The target is a bacterial inosine/xanthosine triphosphatase.

Target sequence: MKIALGSTSIDKANILKEILGEFFKDLEFQTYDVSSGITDQPLDEETTITGAINRAQTIRERNIKSDLFVGLEGGLSLIHNNYFLVCVVALINKKGDLFLGISSKLRLPKEVSEKIKKGERFGNVVREYQHKNKNDSVLYKFTECLINRKKLFSEAISNACAEYRNSSYF

Starting binder: DKEFDKEAKKLFEKYRDIYNKNGTLSLKEASEFQKSLQKLLDKFGYGGNGLFQSDDDDPEVKLLKKYFPDDLDKVVTLMVKSLPN

Predicted starting complex, target first:
Amino acid sequence: MKIALGSTSIDKANILKEILGEFFKDLEFQTYDVSSGITDQPLDEETTITGAINRAQTIRERNIKSDLFVGLEGGLSLIHNNYFLVCVVALINKKGDLFLGISSKLRLPKEVSEKIKKGERFGNVVREYQHKNKNDSVLYKFTECLINRKKLFSEAISNACAEYRNSSYF
Amino acid sequence: DKEFDKEAKKLFEKYRDIYNKNGTLSLKEASEFQKSLQKLLDKFGYGGNGLFQSDDDDPEVKLLKKYFPDDLDKVVTLMVKSLPN
């Protein structure tokens, strides 16, 4: 089964490989450097979803021979005036059918949210925040969840795969 | 950081030279490259299972684009294939 991923992040590719391996056998991966077509740091869930879809659809539109076209996008969701981290996965098949997986959400610390609102980069802000608080074991564990989004992407991939499996009955 | 840049240059030039000579990396070479790159990132605090919102903000992606600008997709694909499922 051929998988085309719209990212050159080795970490995203490895998480995708691990989770898809639970659902499919004989996987063949190819990565592609594609744009999300949206802002670098999505501030709402709909924009994050659009970015994931755009990455998958852009590969498919290149007429590349693949069974699944995949986009992974991290971003923010604004709920009751609080920013939450979310991850979205889009799977598109050869026919153009879309399957979406959305992760659970993690609330950002206020200090982190304020810096992101000022235009600072998420990765840099969270890494600095983690370093600043490296001796606080509770806070350190929380910042690990913000930096290491493996759990969130794994959830999103699994949710998209559950939708995909339902399509094979029709 | 000047020391990170120096060590990264040494590592990436080694595998760029192998890639340019042979037109590819073997799965063993791709695996060794990925392991060495992970150790380098860990040494300077960029390591772990970090997943950035943008690939452009990922130090690993930045280095790969810098040293393999025309072959990025091929090199990353080889590195992904070199790891067990």

All structures and binding effects here are model predictions, not experimental findings.

## Mutant 1

Is a binder with phenylalanine 52 to glutamine and valine 80 to tyrosine predicted to bind less or more avidly than the parent sequence, initially the starting binder?

Result: Far less avidly. Originally, Phe52 lies against the target's Gly123 and Arg127, and Val80 against its Ala13. The mutant has no reliable pose, so lost aromatic packing and crowding at position 80 are only possible causes.

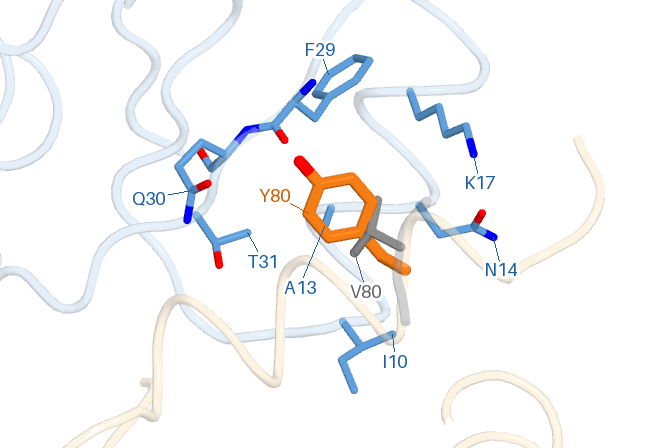
Valine 80 to tyrosine near Ala13 and Lys17, with the old side chain gray, the new one orange and target residues blue. Only one of the repeated predictions is pictured each time, with dashes for its possible hydrogen bonds; only those that persist from model to model count as bonds in the text.

## Mutant 2

With glycine 50 to tyrosine and leucine 72 to valine, would the binder be expected to lose grip?

Result: No, its grip stays about the same. Tyr50 reaches the target's Arg127, where glycine made little contact, while the shorter Val72 keeps the target's Thr8 but loses Asp33. Gain and loss may cancel, and the parent sequence stays.

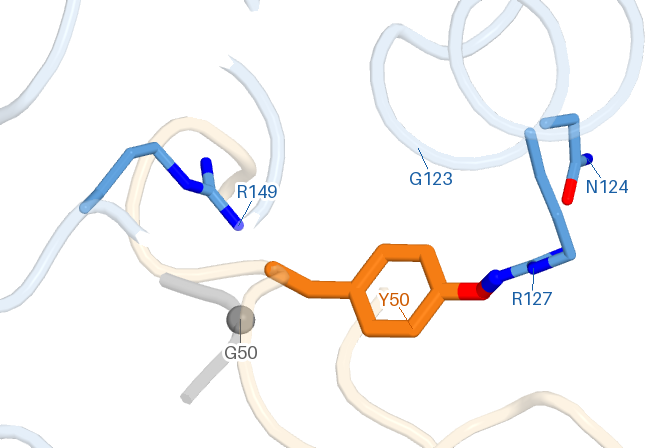
Glycine 50 to tyrosine near target Arg127 and Arg149, with the old binder overlaid on the new pose.

## Mutant 3

Could glutamine 53 to valine and aspartate 55 to phenylalanine give a tighter predicted hold?

Result: No, a much looser hold, with no dependable pose. In the parent's loop, Gln53 touches the target's Phe122, and Asp55 bonds to its Ser7, Thr8 backbone and Lys12. Phenylalanine cannot replace those hydrogen bonds or that salt bridge, which may explain the loss.

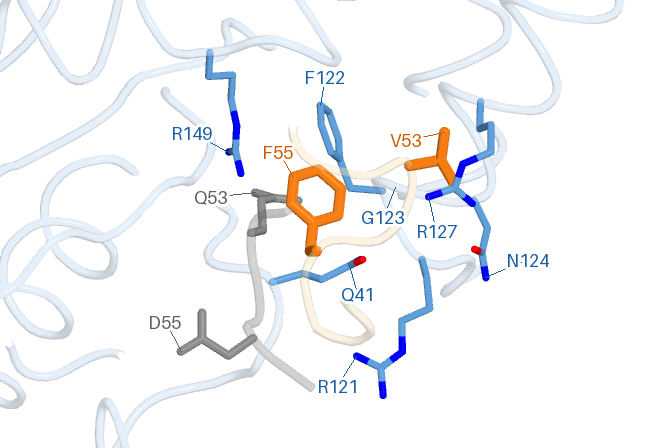
Glutamine 53 to valine and aspartate 55 to phenylalanine, overlaid on the parent's pose near target Phe122 and Arg127.

## Mutant 4

Do leucine 51 to aspartate and phenylalanine 52 to serine raise the computed affinity?

Result: No, they reduce it. Leu51 nestles among the target's Asp11, Lys12, Ile15, Arg149 and Phe153, whereas Asp51 only forms a salt bridge to Arg127. Ser52 keeps a backbone hydrogen bond to the target's Arg149 but loses the ring's packing. Polar contacts seem a poor exchange for hydrophobic bulk here.

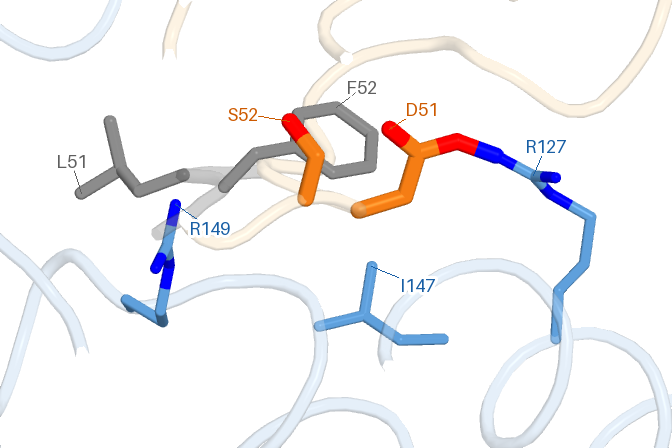
Leucine 51 to aspartate and phenylalanine 52 to serine near target Arg127 and Arg149, with the old binder overlaid on the new pose.

## Mutant 5

What do asparagine 49 to isoleucine and glutamate 60 to isoleucine do to the modelled strength of the complex?

Result: They strengthen it greatly, and this mutant becomes the parent sequence. Neither isoleucine makes substantial contact in this pose. However, Glu60 in helix 3 sat near the target's Asp11, so removing it plausibly relieves charge repulsion. The binder's Gln34 also gains contacts with the target's Ile10 and Asn14. Neither mutation can be credited alone.

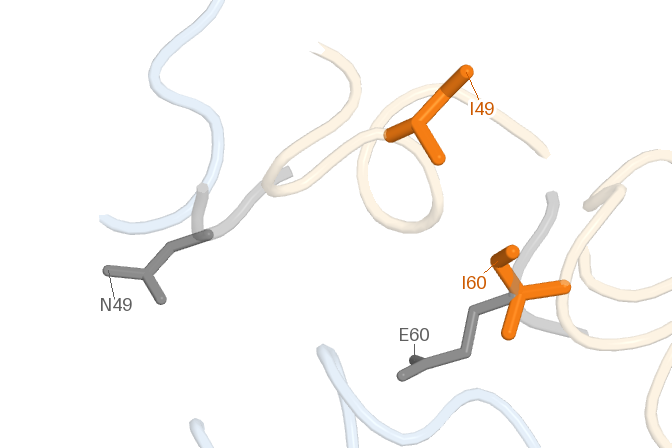
Asparagine 49 and glutamate 60 to isoleucine, with the old binder overlaid on the new pose and no target residue close enough to draw.

## Mutant 6

Are glutamine 53 to aspartate and lysine 81 to isoleucine predicted to weaken the interaction?

Result: Yes, they weaken it. Asp53 retains the parent's backbone hydrogen bond to the target's Lys12 and adds a salt bridge to Arg127. Position 81 only grazes the target either way. These contacts leave the decline unexplained.

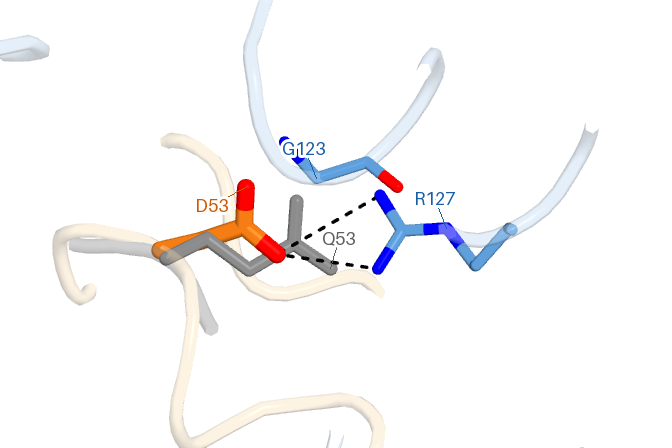
Glutamine 53 to aspartate near target Gly123 and Arg127.

## Mutant 7

With glutamine 38 to tyrosine and aspartate 73 to serine, is binding expected to be less or more avid?

Result: More avid, and both mutations enter the parent sequence. In helix 2, Gln38 hardly reached the target, but Tyr38 rests on its Ile10 and hydrogen-bonds to Asp11 and Asn14. In helix 4, Ser73 gives up packing on the target's Thr31 and Tyr32 but bonds to the backbone of both Thr31 and Asp33. Either change could contribute.

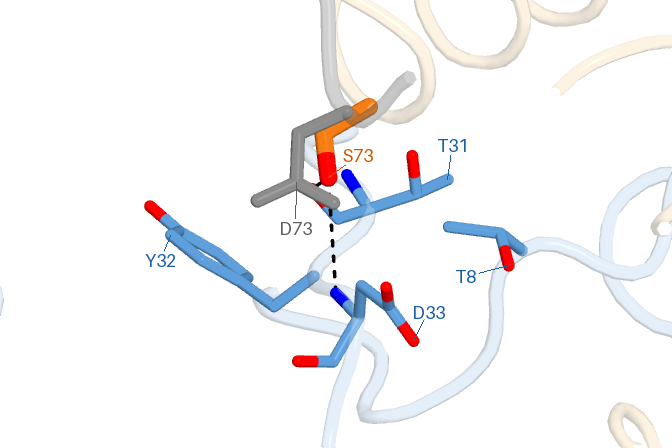
Aspartate 73 to serine beside target Thr31, Tyr32 and Asp33.

## Mutant 8

Would serine 73 to leucine and valine 80 to leucine loosen the modelled grip?

Result: Yes, greatly, leaving no credible pose. Leucine cannot make Ser73's side-chain hydrogen bonds, and it may be too long where Val80 fits against the target's Ala13, Lys17 and Phe29.

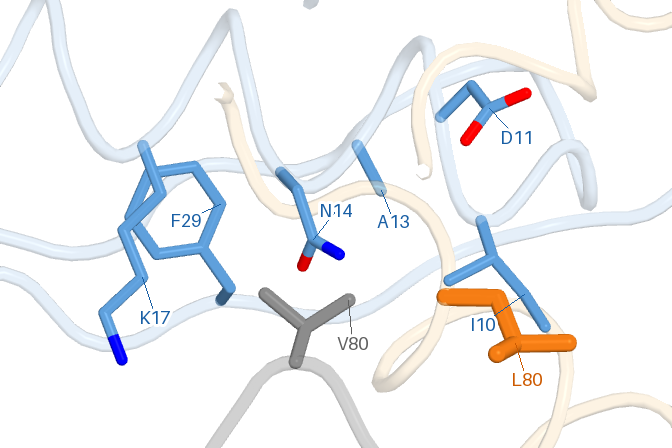
Valine 80 to leucine, overlaid on the parent's pose near target Ala13, Lys17 and Phe29.

## Mutant 9

Could isoleucine 49 to histidine and valine 76 to threonine tighten the computed hold?

Result: No, the hold is looser. Ile49, which by now leans on the target's Arg127, gives way to a histidine touching Asp11. Thr76 keeps valine's contacts with the target's Thr8, Ile10 and Thr31, but may bury a hydroxyl unfavorably. The binder's Tyr38 also loses a hydrogen bond, and Phe52 some packing.

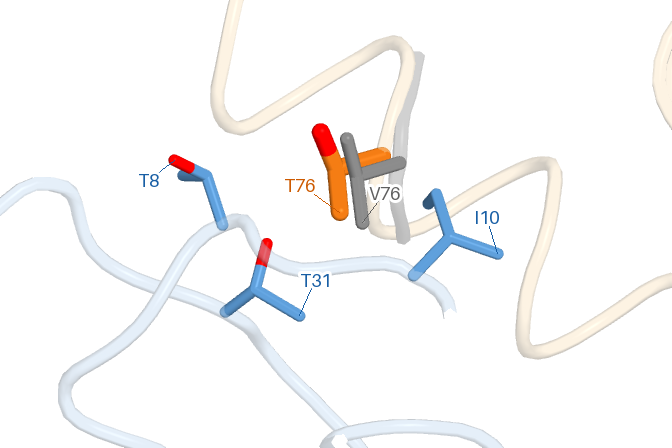
Valine 76 to threonine among target Thr8, Ile10 and Thr31.

## Mutant 10

Are glycine 47 to histidine and valine 80 to aspartate predicted to improve affinity?

Result: No, they reduce it sharply. Position 47 remains peripheral. Asp80 still touches the target's Lys17 but loses Ala13 and Phe29, suggesting that a charge suits this nonpolar patch poorly.

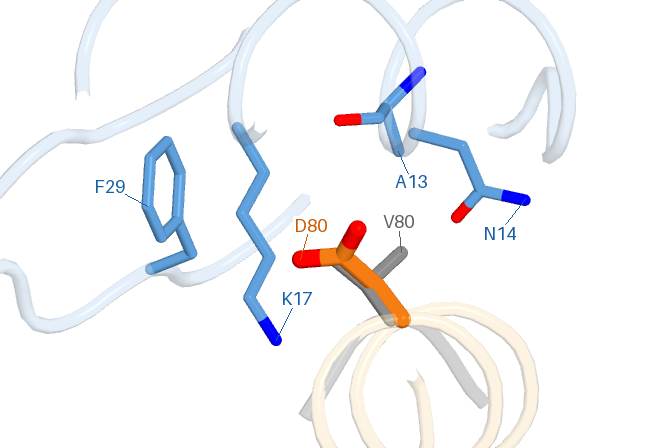
Valine 80 to aspartate near target Ala13, Lys17 and Phe29.

## Mutant 11

What do aspartate 57 to isoleucine and leucine 64 to methionine do to the predicted strength of the complex?

Result: Nothing notable, so the parent sequence stays. Asp57 is attracted to the target's Arg121 but repelled by its Asp40. Isoleucine simply touches both, perhaps an even trade. Met64 covers the target's Ile10 as leucine did.

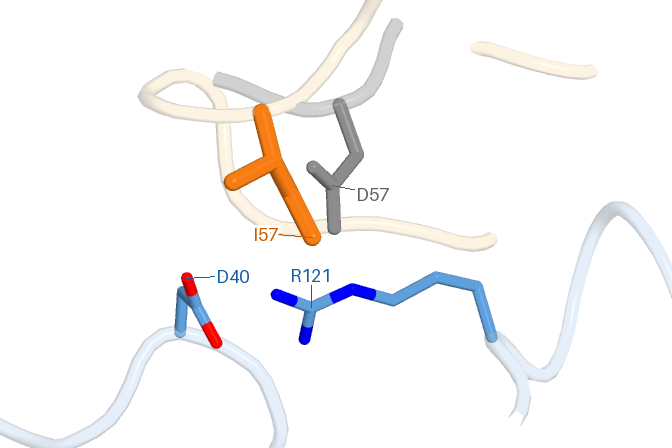
Aspartate 57 to isoleucine beside target Asp40 and Arg121.

## Mutant 12

Do phenylalanine 52 to tyrosine and leucine 83 to valine weaken the modelled interaction?

Result: No, it is essentially unaffected, and neither mutation is kept. Phe52 contacts the target's Phe122, Val126, Cys145, Leu146 and Arg149, while Tyr52 meets Phe122, Gly123 and Ile147, so either ring seems acceptable. Val83 loses contact with the target's Asn14 but keeps its backbone bond to Lys17.

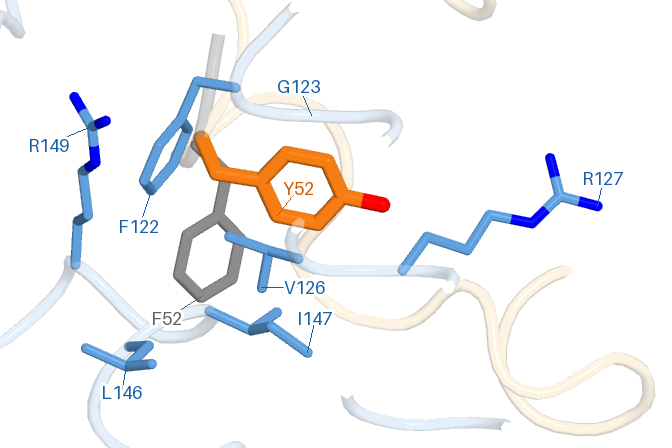
Phenylalanine 52 to tyrosine near target Phe122, Gly123 and Ile147.

## Mutant 13

With phenylalanine 52 to serine and valine 80 to phenylalanine, is the binder predicted to bind less or more avidly?

Result: Far less avidly, and no trustworthy pose emerges. Serine probably leaves Phe52's hydrophobic site unfilled, while phenylalanine may overfill the space by the target's Ala13.

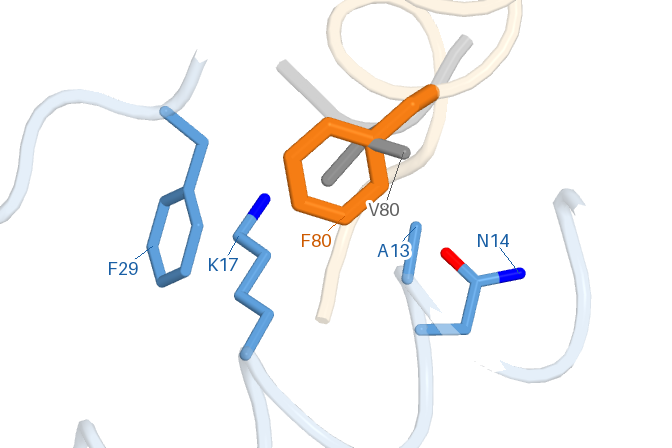
Valine 80 to phenylalanine near target Ala13, Lys17 and Phe29.

## Mutant 14

Would aspartate 58 to glutamine and serine 73 to threonine be expected to cost the binder grip?

Result: Yes, its grip loosens greatly. Gln58 gains a hydrogen bond to the target's Ser9, which aspartate only brushed. Thr73 presses on the target's Thr31 and Tyr32 but loses serine's bonds to the target backbone, and the pose shifts. The extra methyl group may prevent the hydroxyl from lining up.

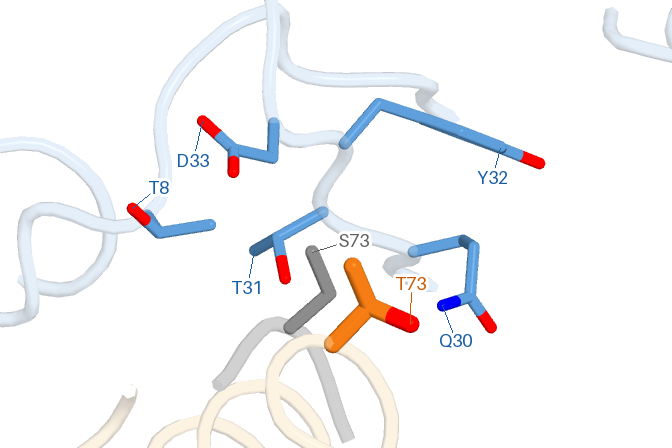
Serine 73 to threonine beside target Thr31, Tyr32 and Asp33.

## Mutant 15

Could serine 73 to asparagine and threonine 77 to leucine give a tighter predicted hold?

Result: No, a much looser hold. Asn73 bonds to the target's Thr31 backbone but loses Asp33. Leu77 lies against the target's Phe29 and Gln30, forfeiting threonine's hydrogen bonds to Thr31. Packing appears unable to replace these bonds along the target's strand.

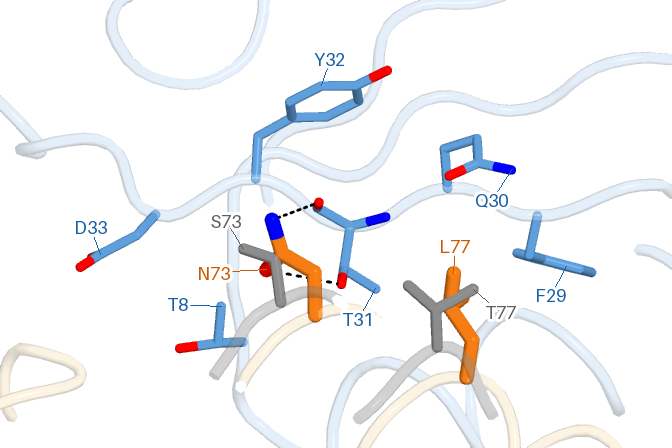
Serine 73 to asparagine and threonine 77 to leucine along target Phe29 to Asp33.

## What the target wants

The best design is mutant 7, predicted to bind far better than the start, with a confidently modelled interface. It carries Tyr38, Ile49, Ile60 and Ser73.

Final binder: DKEFDKEAKKLFEKYRDIYNKNGTLSLKEASEFQKSLYKLLDKFGYGGIGLFQSDDDDPIVKLLKKYFPDDLSKVVTLMVKSLPN

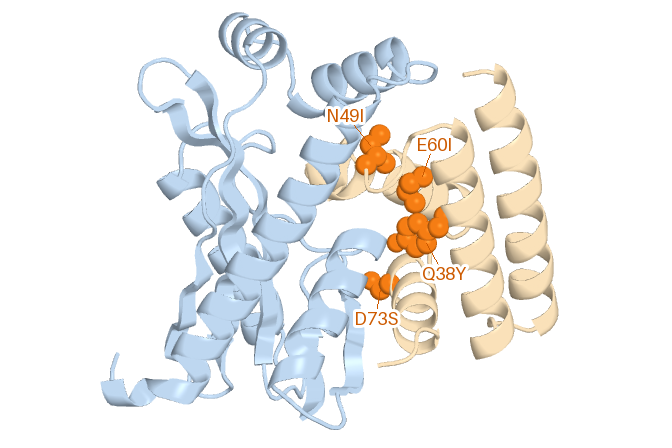
The final complex, with the target pale blue, the binder pale orange and side chains that differ from the start as orange spheres.

Because the mutations come in pairs, preferences at single positions are inferences. In the binder's loop, the predictions favor hydrophobic Leu51 against the target's Lys12 and Phe153, an aromatic ring at 52 by Phe122, and Asp55 bonding to Ser7, Lys12 and Arg55. Around the target's Ile10 and Asp11, they favor a tyrosine at 38 that both packs and hydrogen-bonds, and an uncharged residue at 60.

On helix 4, they favor small hydroxyl side chains, Ser73 and Thr77, to bond with the target's strand, and compact nonpolar valines at 76 and 80. They disfavor small or polar replacements for Leu51 and Phe52, a hydrophobic residue at 55, anything larger or charged at 80, and leucine, threonine or asparagine at 73.